Student: The target is a bacterial Gfo/Idh/MocA-like oxidoreductase N-terminal domain-containing protein.

Target sequence: MYRFGIVGAGMIADFHAQAINAIPNAELTGIYSRSTDKANAFAQKHNCTPFDDYASFINSPNIDVITVCTPSGFHLEPISAAAKAGKHIICEKPLEVTAERVDEMIAVCAENNVMLAGIFPRRFNASSRKRSI

Starting minibinder: DDPLRLIYLAAVFIQVIREFRELSDDEDLFAEFIERLRRLARRVDDEGASPDEIDRIADDFLDEIRRFIRERQ

A model of the two together, with the target as the first chain:
Amino acid sequence: MYRFGIVGAGMIADFHAQAINAIPNAELTGIYSRSTDKANAFAQKHNCTPFDDYASFINSPNIDVITVCTPSGFHLEPISAAAKAGKHIICEKPLEVTAERVDEMIAVCAENNVMLAGIFPRRFNASSRKRSI
Amino acid sequence: DDPLRLIYLAAVFIQVIREFRELSDDEDLFAEFIERLRRLARRVDDEGASPDEIDRIADDFLDEIRRFIRERQ
Repeated sequence: MYRFGIVGAGMIADFHAQAINAIPNAELTGIYSRSTDKANAFAQKHNCTPFDDYASFINSPNIDVITVCTPSGFHLEPISAAAKAGKHIICEKPLEVTAERVDEMIAVCAENNVMLAGIFPRRFNASSRKRSI
Repeated sequence: DDPLRLIYLAAVFIQVIREFRELSDDEDLFAEFIERLRRLARRVDDEGASPDEIDRIADDFLDEIRRFIRERQ
């Protein structure tokens, strides 16, 4: 059983929740939004725990995997923090503006034994510990 | 208990649901689509499908949905 937290509380996050709820060994347990009101509304709609503090979200013992819906969550710093907290990461795209920063994200995830998966518009290339997401 | 398979399946399902919603806002059809995804997820979990197999299944499923919606227009 893997427990999922979502970063970002917009329409895209609803799609992430629906995907998670379709998988028998997955449970949606958390939602992070910079907006307390959006986090609370999403949490009430989807029956999960709201967070408006990123550090509290990624350090929650009830979250194993995060899925990232927002561009602000695609930056190296938020991803590195989640990886160091032991969380697997799913990002839609783009991961960063440069190949160097993408390589750094991959390296940080590998160093912390967590997966980094990217979702491309029409293609999915994620693989454990590979350079390509 | 294979995190690779589950994370890959989640990422694929997110993509597939987003593509469905770009093509249709029919809620009854979406409910049927979600139930098909649930059955697929159970099959993948029971059979231990590889990422390549999941990717192929997802592409076939998307092609079916695109064809179905196109025929109703």

Tutor: All structures and binding effects here are computed predictions, with no laboratory measurement behind them.

Student: What does the binder mutation Arg38Lys, in helix 2, do in the first round?

Tutor: Predicted binding is essentially unchanged, so the starting design remains the running best. Lysine rests against the target's Ala22 as arginine does, presumably because both offer a long, flexible, positively charged side chain.

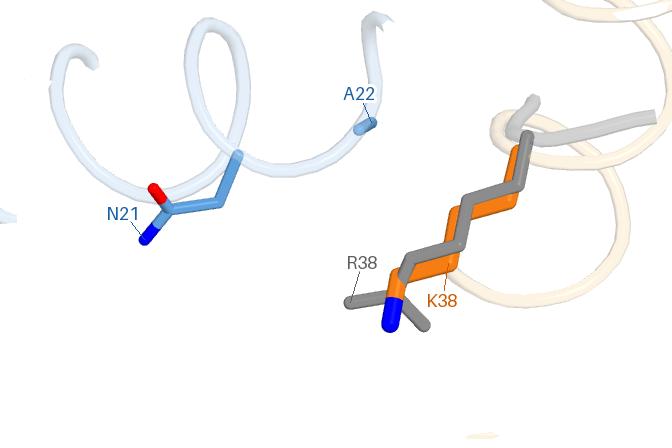
Binder mutation Arg38Lys near target Asn21 and Ala22, with the old side chain gray, the new one orange and target residues blue. Throughout, dashed lines are the polar contacts of just the one model drawn; a bond that most other predictions lack is treated as absent in the text.

Student: What about Arg18His, in helix 1, with Arg38Trp?

Tutor: Predicted affinity decreases sharply. Arg18 lies against the target's Ile12 and Phe15 and forms a salt bridge with its Glu92, whereas His18 touches target Pro121 instead. Trp38 still meets target Ala22, but the binder shifts, and its Phe13 leaves target Ala19 and Ala22. Either mutation could be responsible.

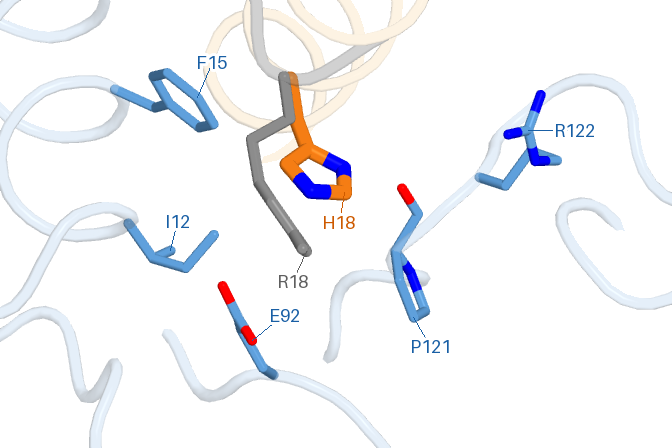
Arg18His with target Ile12, Phe15, Glu92, Pro121 and Arg122.

Student: And Pro3Leu, near the start of helix 1?

Tutor: It scores above the starting design and becomes the running best. Proline touches only the target's Tyr2, while leucine also reaches its His88 and Met115. The longer hydrophobic side chain probably covers this patch more fully.

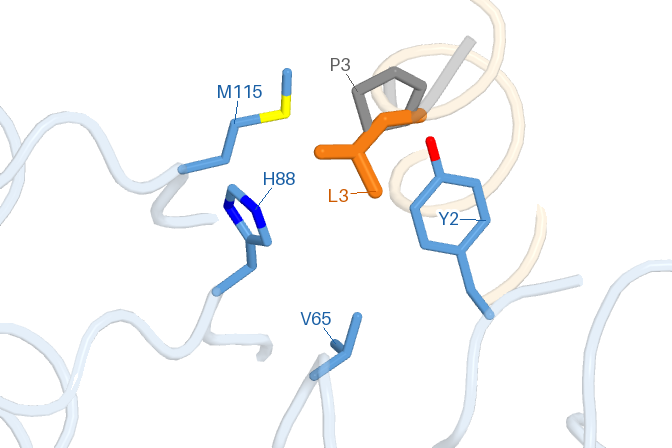
Pro3Leu with target Tyr2, Val65, His88 and Met115.

Student: With Leu3 in place, how do Ala11His and Arg18Glu fare in helix 1?

Tutor: Predicted binding is much weaker. Ala11 only grazes the target's Ile90, Gly118 and Ile119, while histidine settles against its Ala117. Glu18 loses the contact with target Phe15 and the salt bridge to target Glu92. Placing one acid near another is a plausible cost, though His11 may contribute too.

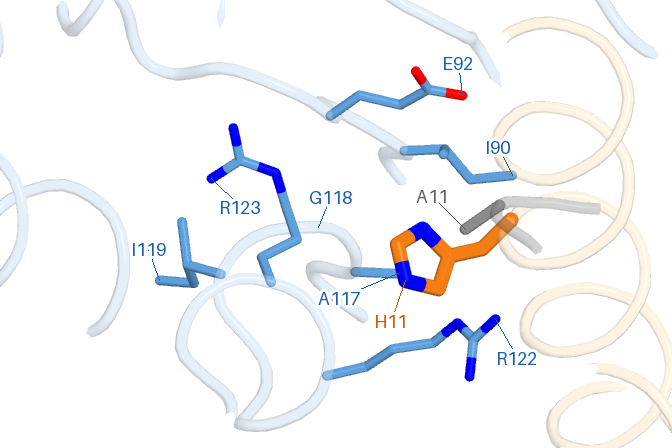
Ala11His with target Ile90, Glu92, Ala117, Gly118 and Ile119.

Student: What happens with Ala11Val alone?

Tutor: The score stays about level, and Ala11 is kept. Valine makes fuller contact with the target's Ile90 and Ile119, but binder Ile7 loses target Val65, and binder Gln15 trades contacts with target Phe120 and Pro121 for a hydrogen bond to Arg122. The gains and losses may cancel.

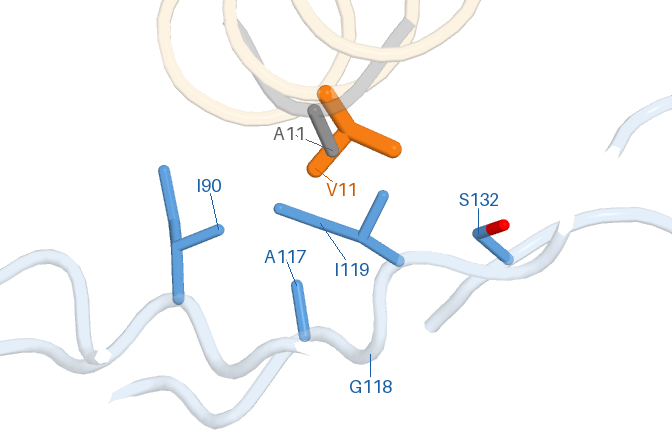
Ala11Val with target Ile90, Ala117, Gly118 and Ile119.

Student: How does Leu3Phe compare?

Tutor: It scores below the running best. Phenylalanine keeps leucine's contacts with the target's Tyr2, His88 and Met115 and adds its Val65, so the local contacts don't explain the decline. Perhaps leucine's shape suits the patch better than a rigid ring does.

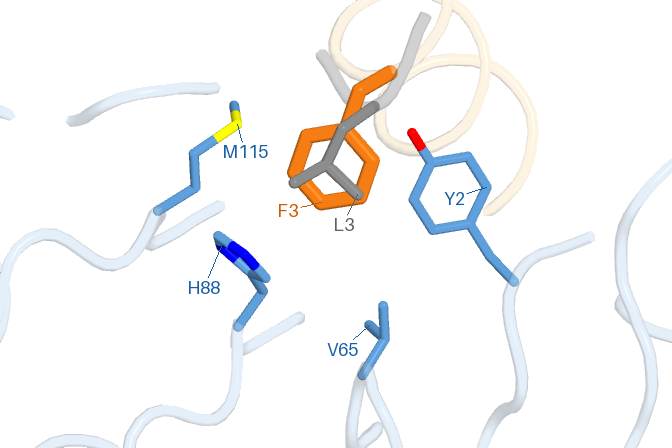
Leu3Phe with target Tyr2, Val65, His88 and Met115.

Student: The next round combines Leu9Val, Ala41Ser and Ala58Glu, one in each helix. What follows?

Tutor: Predicted affinity decreases. Val9 still touches the target's Ile23, but the more polar Ser41 largely loses alanine's contact with that residue. Glu58 forms salt bridges with target Arg122 and Arg129, where alanine hardly reaches the target. These attractive charge pairs aren't enough, and no single mutation can be blamed.

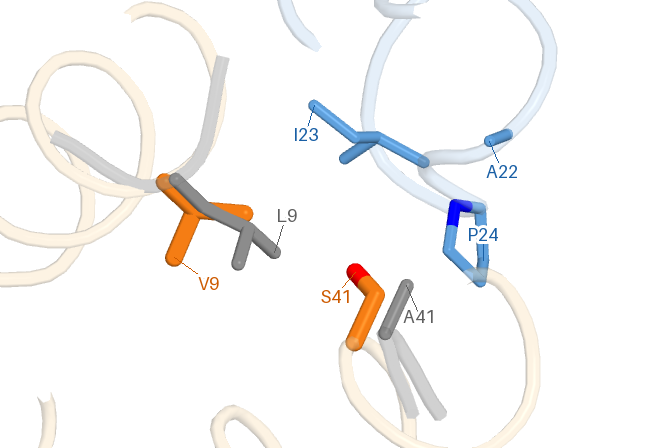
Ala41Ser and Leu9Val with target Ala22, Ile23 and Pro24.

Student: What about Ile14Phe, midway along helix 1?

Tutor: Predicted binding is weaker. Isoleucine sits against the target's His16, Ala19 and Ile119, and phenylalanine extends further, to its Ile20, Thr67 and Ile90. Meanwhile binder Phe13 loses target Ala19, and binder Ile17 loses target Gln18. The ring may gain its reach by displacing its neighbours.

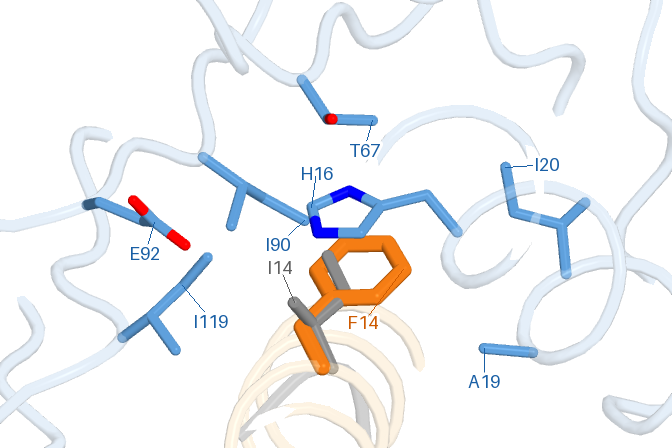
Ile14Phe with target His16, Ala19, Ile20, Thr67, Ile90 and Ile119.

Student: And Gln15Glu, Arg18His and Leu62Arg together?

Tutor: They score about the same as the running best, so none is kept. Glu15, in helix 1, stays against the target's Arg122 and exchanges its Phe120 and Pro121 for Ile119. His18 touches target Ile12 and Phe15, with a hydrogen bond to Glu92 replacing the salt bridge. In helix 3, Arg62 loses leucine's contact with target Arg122, possibly through charge repulsion. Opposing effects could be hidden here.

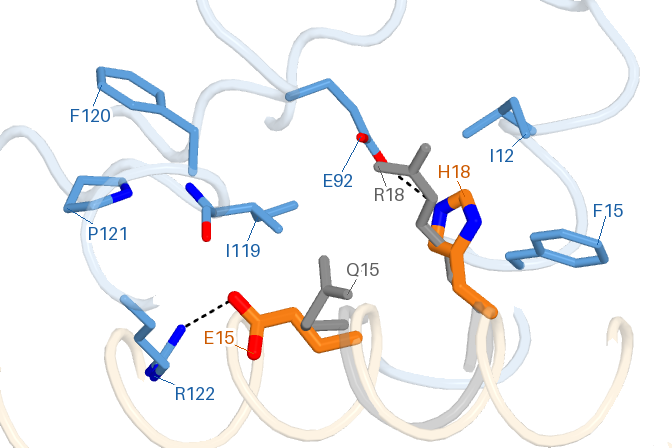
Gln15Glu and Arg18His with target Ile12, Phe15, Glu92, Ile119 and Arg122.

Student: How do Arg38Lys and Ala41Gly do in helix 2?

Tutor: Predicted affinity holds steady, and the running best stands. Lys38 keeps the contact with the target's Ala22 but lacks the hydrogen bond Arg38 now makes to the backbone of target Asn21. Gly41 loses target Ile23. New contacts may compensate, as binder Leu37 meets target Ala22, and binder Arg42 and Asp45 meet target Pro24.

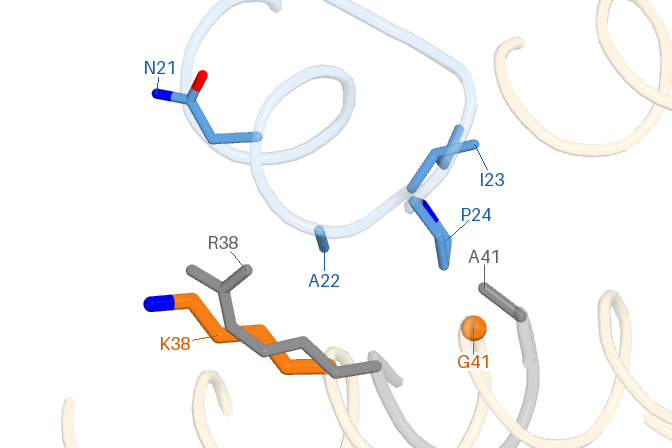
Arg38Lys and Ala41Gly with target Asn21, Ala22, Ile23 and Pro24.

Student: What comes of Arg18Val with Glu19Met, both in helix 1?

Tutor: The pair scores far below the running best. Valine touches the target's Ile12 and Phe15 but cannot pair with its Glu92. Methionine loses Glu19's hydrogen bond to the backbone of target Arg122 and finds no stable partner. Removing these polar links probably matters, though their shares can't be separated.

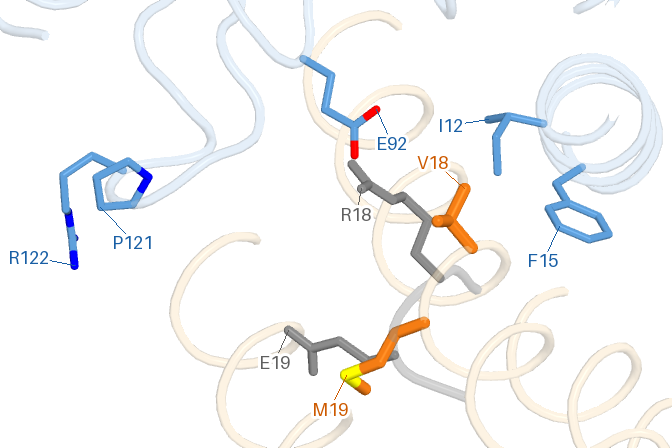
Arg18Val and Glu19Met with target Ile12, Phe15, Glu92, Pro121 and Arg122.

Student: And Arg38Phe by itself?

Tutor: Predicted affinity decreases. The ring lies against the target's Asn21 and Ala22 without arginine's hydrogen bond to the Asn21 backbone. Lysine does without that bond at no evident cost, so a preference for a flexible, charged side chain is the likelier explanation. That also fits the round containing Arg38Trp.

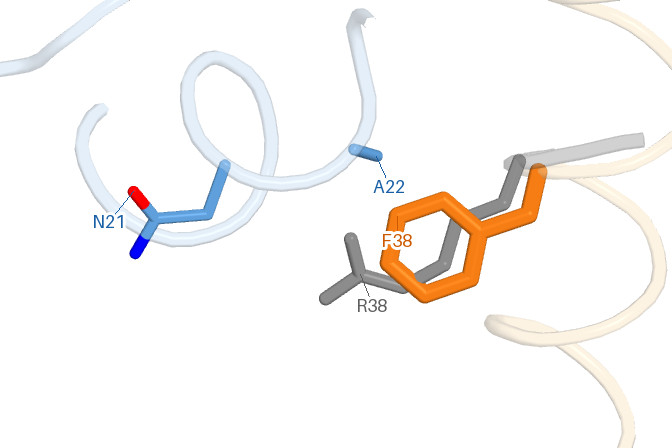
Arg38Phe with target Asn21 and Ala22.

Student: What does Ile17Trp do in helix 1?

Tutor: It makes predicted binding far weaker. Tryptophan keeps isoleucine's contacts with the target's Phe15, Gln18 and Ala19 and even adds a hydrogen bond to that glutamine. However, binder Phe30 loses target Gln18, and binder Gln15 leaves target Phe120 and Pro121. The bulky ring system seems to disturb the surrounding fit.

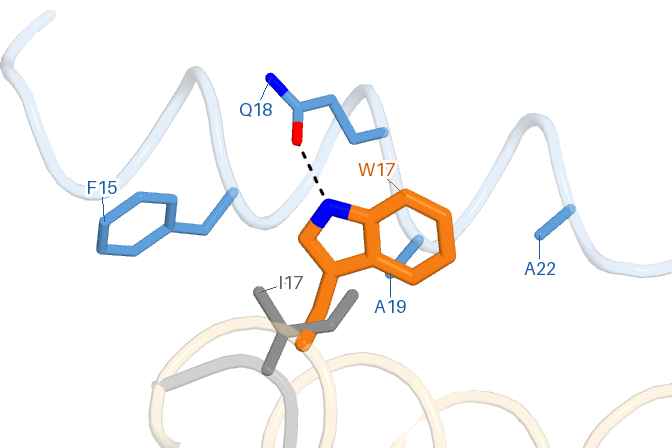
Ile17Trp with target Phe15, Gln18, Ala19 and Ala22.

Student: How about Tyr8Phe, in the same helix?

Tutor: There is no appreciable change in predicted affinity, and Tyr8 stays. Tyrosine touches the target's Arg131, while phenylalanine, lacking the hydroxyl, has no consistent partner. That contact appears to contribute little.

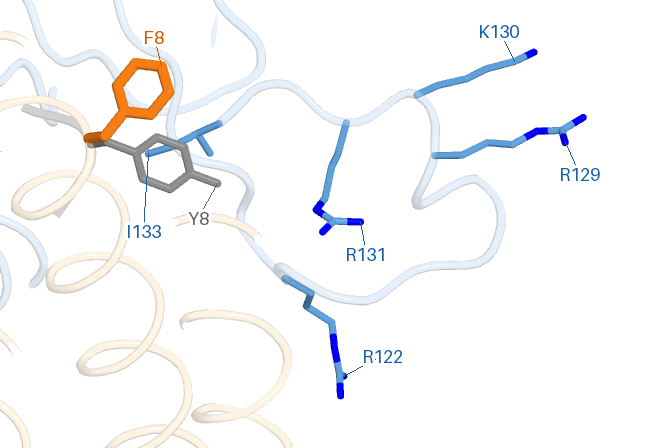
Tyr8Phe with target Arg122, Arg129, Lys130, Arg131 and Ile133.

Student: What is the result of Leu6Val, Arg18His and Val44Ile?

Tutor: Predicted affinity increases, and all three enter the running best. In helix 1, the smaller Val6 retains the target's Tyr2, Phe4 and Asn25 but lets go of its Ile23, and binder Leu3 gains a backbone hydrogen bond to target Tyr2. His18 lies against target Ile12 and Phe15 and hydrogen-bonds to Glu92 in place of the salt bridge. Position 44, in helix 2, has no lasting target contact before or after. Credit belongs to the set, especially as His18 also appears in level and much lower-scoring combinations.

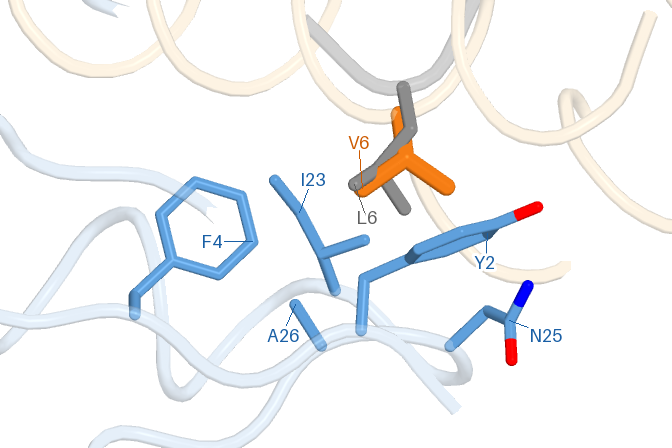
Leu6Val with target Tyr2, Phe4, Ile23, Asn25 and Ala26.

Student: From there, what do Ile14Phe, His18Arg and Phe30Tyr give?

Tutor: They score below the running best. Phe14 again reaches the target's Ile20, Thr67 and Ile90, this time losing its Ile119, and binder Phe13 leaves target Ala19 and Ala22. Arg18 only brushes target Glu92, without histidine's contacts to Ile12 and Phe15. Tyr30, in helix 2, adds a hydrogen bond to the existing contact with target Gln18. Phe14 is a suspect given its result alone, but the others may contribute.

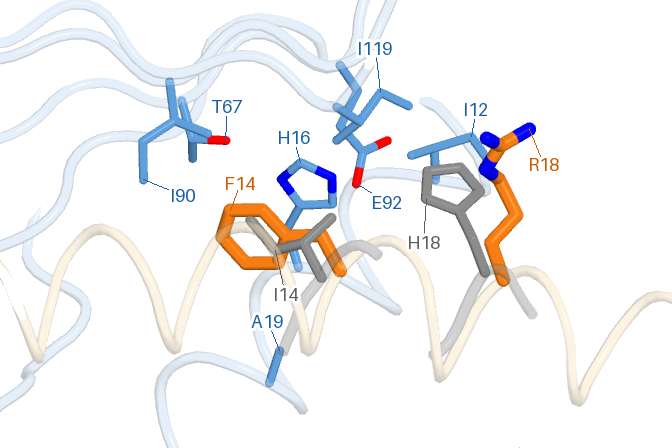
Ile14Phe and His18Arg with target Ile12, His16, Thr67, Ile90, Glu92 and Ile119.

Student: And Glu22Trp in helix 1 with Arg42Tyr in helix 2?

Tutor: Predicted binding is weaker. Neither side chain at position 22 engages the target steadily, and Tyr42 touches target Pro24 just as arginine does, so these sites explain little. Elsewhere, binder His18 loses target Ile12 and Phe15, and binder Gln15 loses target Arg122, suggesting an indirect effect.

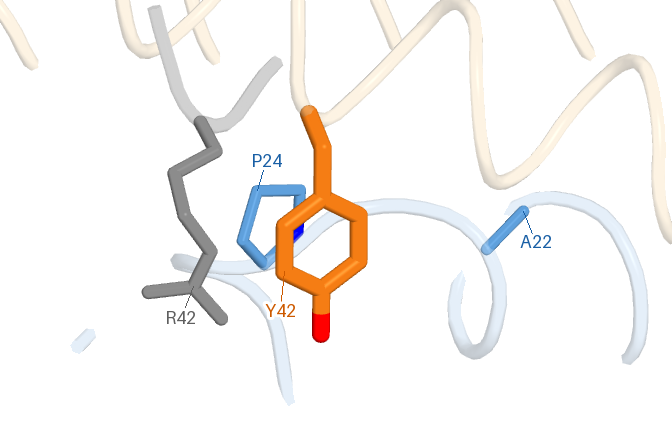
Arg42Tyr with target Ala22 and Pro24.

Student: How does Leu9Thr with Gln15Glu fare?

Tutor: The pair scores above the running best and is carried forward. Threonine preserves leucine's contact with the target's Ile23, which binder Ala41 now touches too. Glu15 keeps glutamine's contacts with target Ile119, Phe120 and Arg122, loses Pro121, and adds a hydrogen bond to the Phe120 backbone and a salt bridge with Arg122. An acid suits this basic loop, but neither mutation is isolated, and Glu15's earlier combination shows no gain.

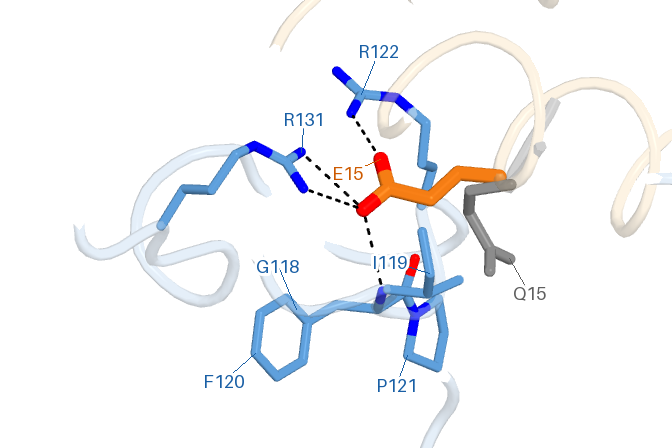
Gln15Glu with target Ile119, Phe120, Pro121 and Arg122.

Student: What does His18Gly do?

Tutor: Predicted affinity decreases, so His18 stays. Glycine gives up the contact with the target's Ile12 and the hydrogen bond to its Glu92, and only skims its Phe15. This suggests that the histidine side chain contributes, though glycine may also destabilize the helix.

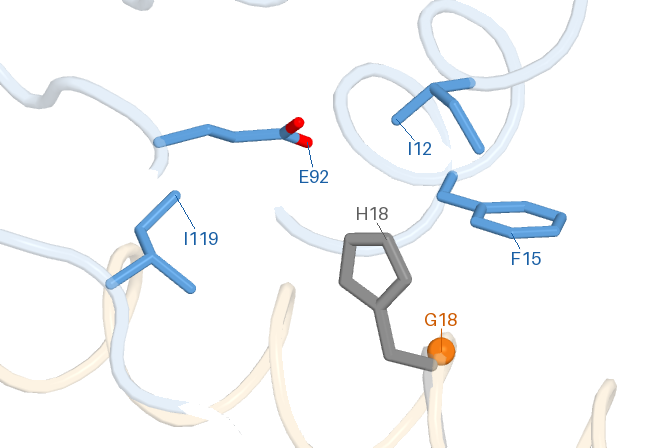
His18Gly with target Ile12, Phe15, Glu92 and Ile119.

Student: Which design is best overall?

Tutor: The one carrying Pro3Leu, Leu6Val, Leu9Thr, Gln15Glu, Arg18His and Val44Ile. It scores far above the start, with a confidently predicted interface.

Final sequence: DDLLRVIYTAAVFIEVIHEFRELSDDEDLFAEFIERLRRLARRIDDEGASPDEIDRIADDFLDEIRRFIRERQ

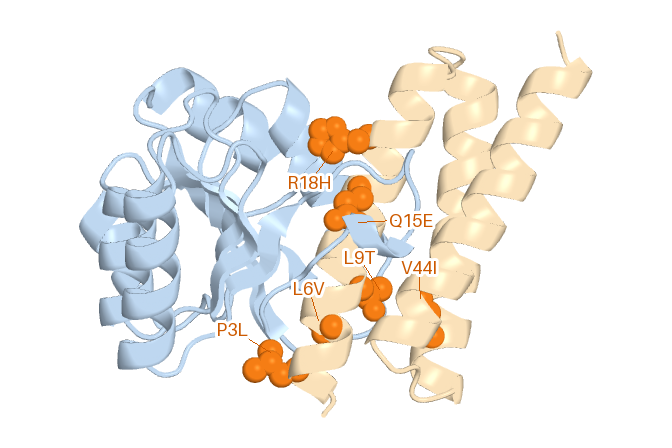
The final complex, with the target pale blue, the binder pale orange and side chains that differ from the start as orange spheres.

Student: So what does this target want from a binder?

Tutor: The predictions favor a largely hydrophobic face on helix 1, built mostly from medium-sized side chains. Binder Leu3 covers target Tyr2, His88 and Met115, and is the one improvement isolated from other mutations. Binder Val6, Ile7 and Ala10 continue across the target's strands, while binder Phe13, Ile14 and Ile17 meet the target helix running through Phe15 to Ala22.

Beside this face, they favor matched polar groups. Binder position 18 does best with a side chain that can both lie against target Phe15 and donate a hydrogen bond to target Glu92, as histidine does. Acids complement the target's arginine-rich loops: in the final model, binder Glu15 and Asp55 pair with target Arg122, binder Glu19 with target Arg123, and binder Asp59 with target Arg122 and Arg129. On helix 2, position 38 suits arginine or lysine.

They disfavor aromatic replacements at binder positions 3, 14, 17 and 38, and glycine at 18. Combinations that put glutamate or valine at 18 also score poorly. Extra contacts alone are a poor guide, since a larger side chain can touch more of this target and still weaken predicted binding.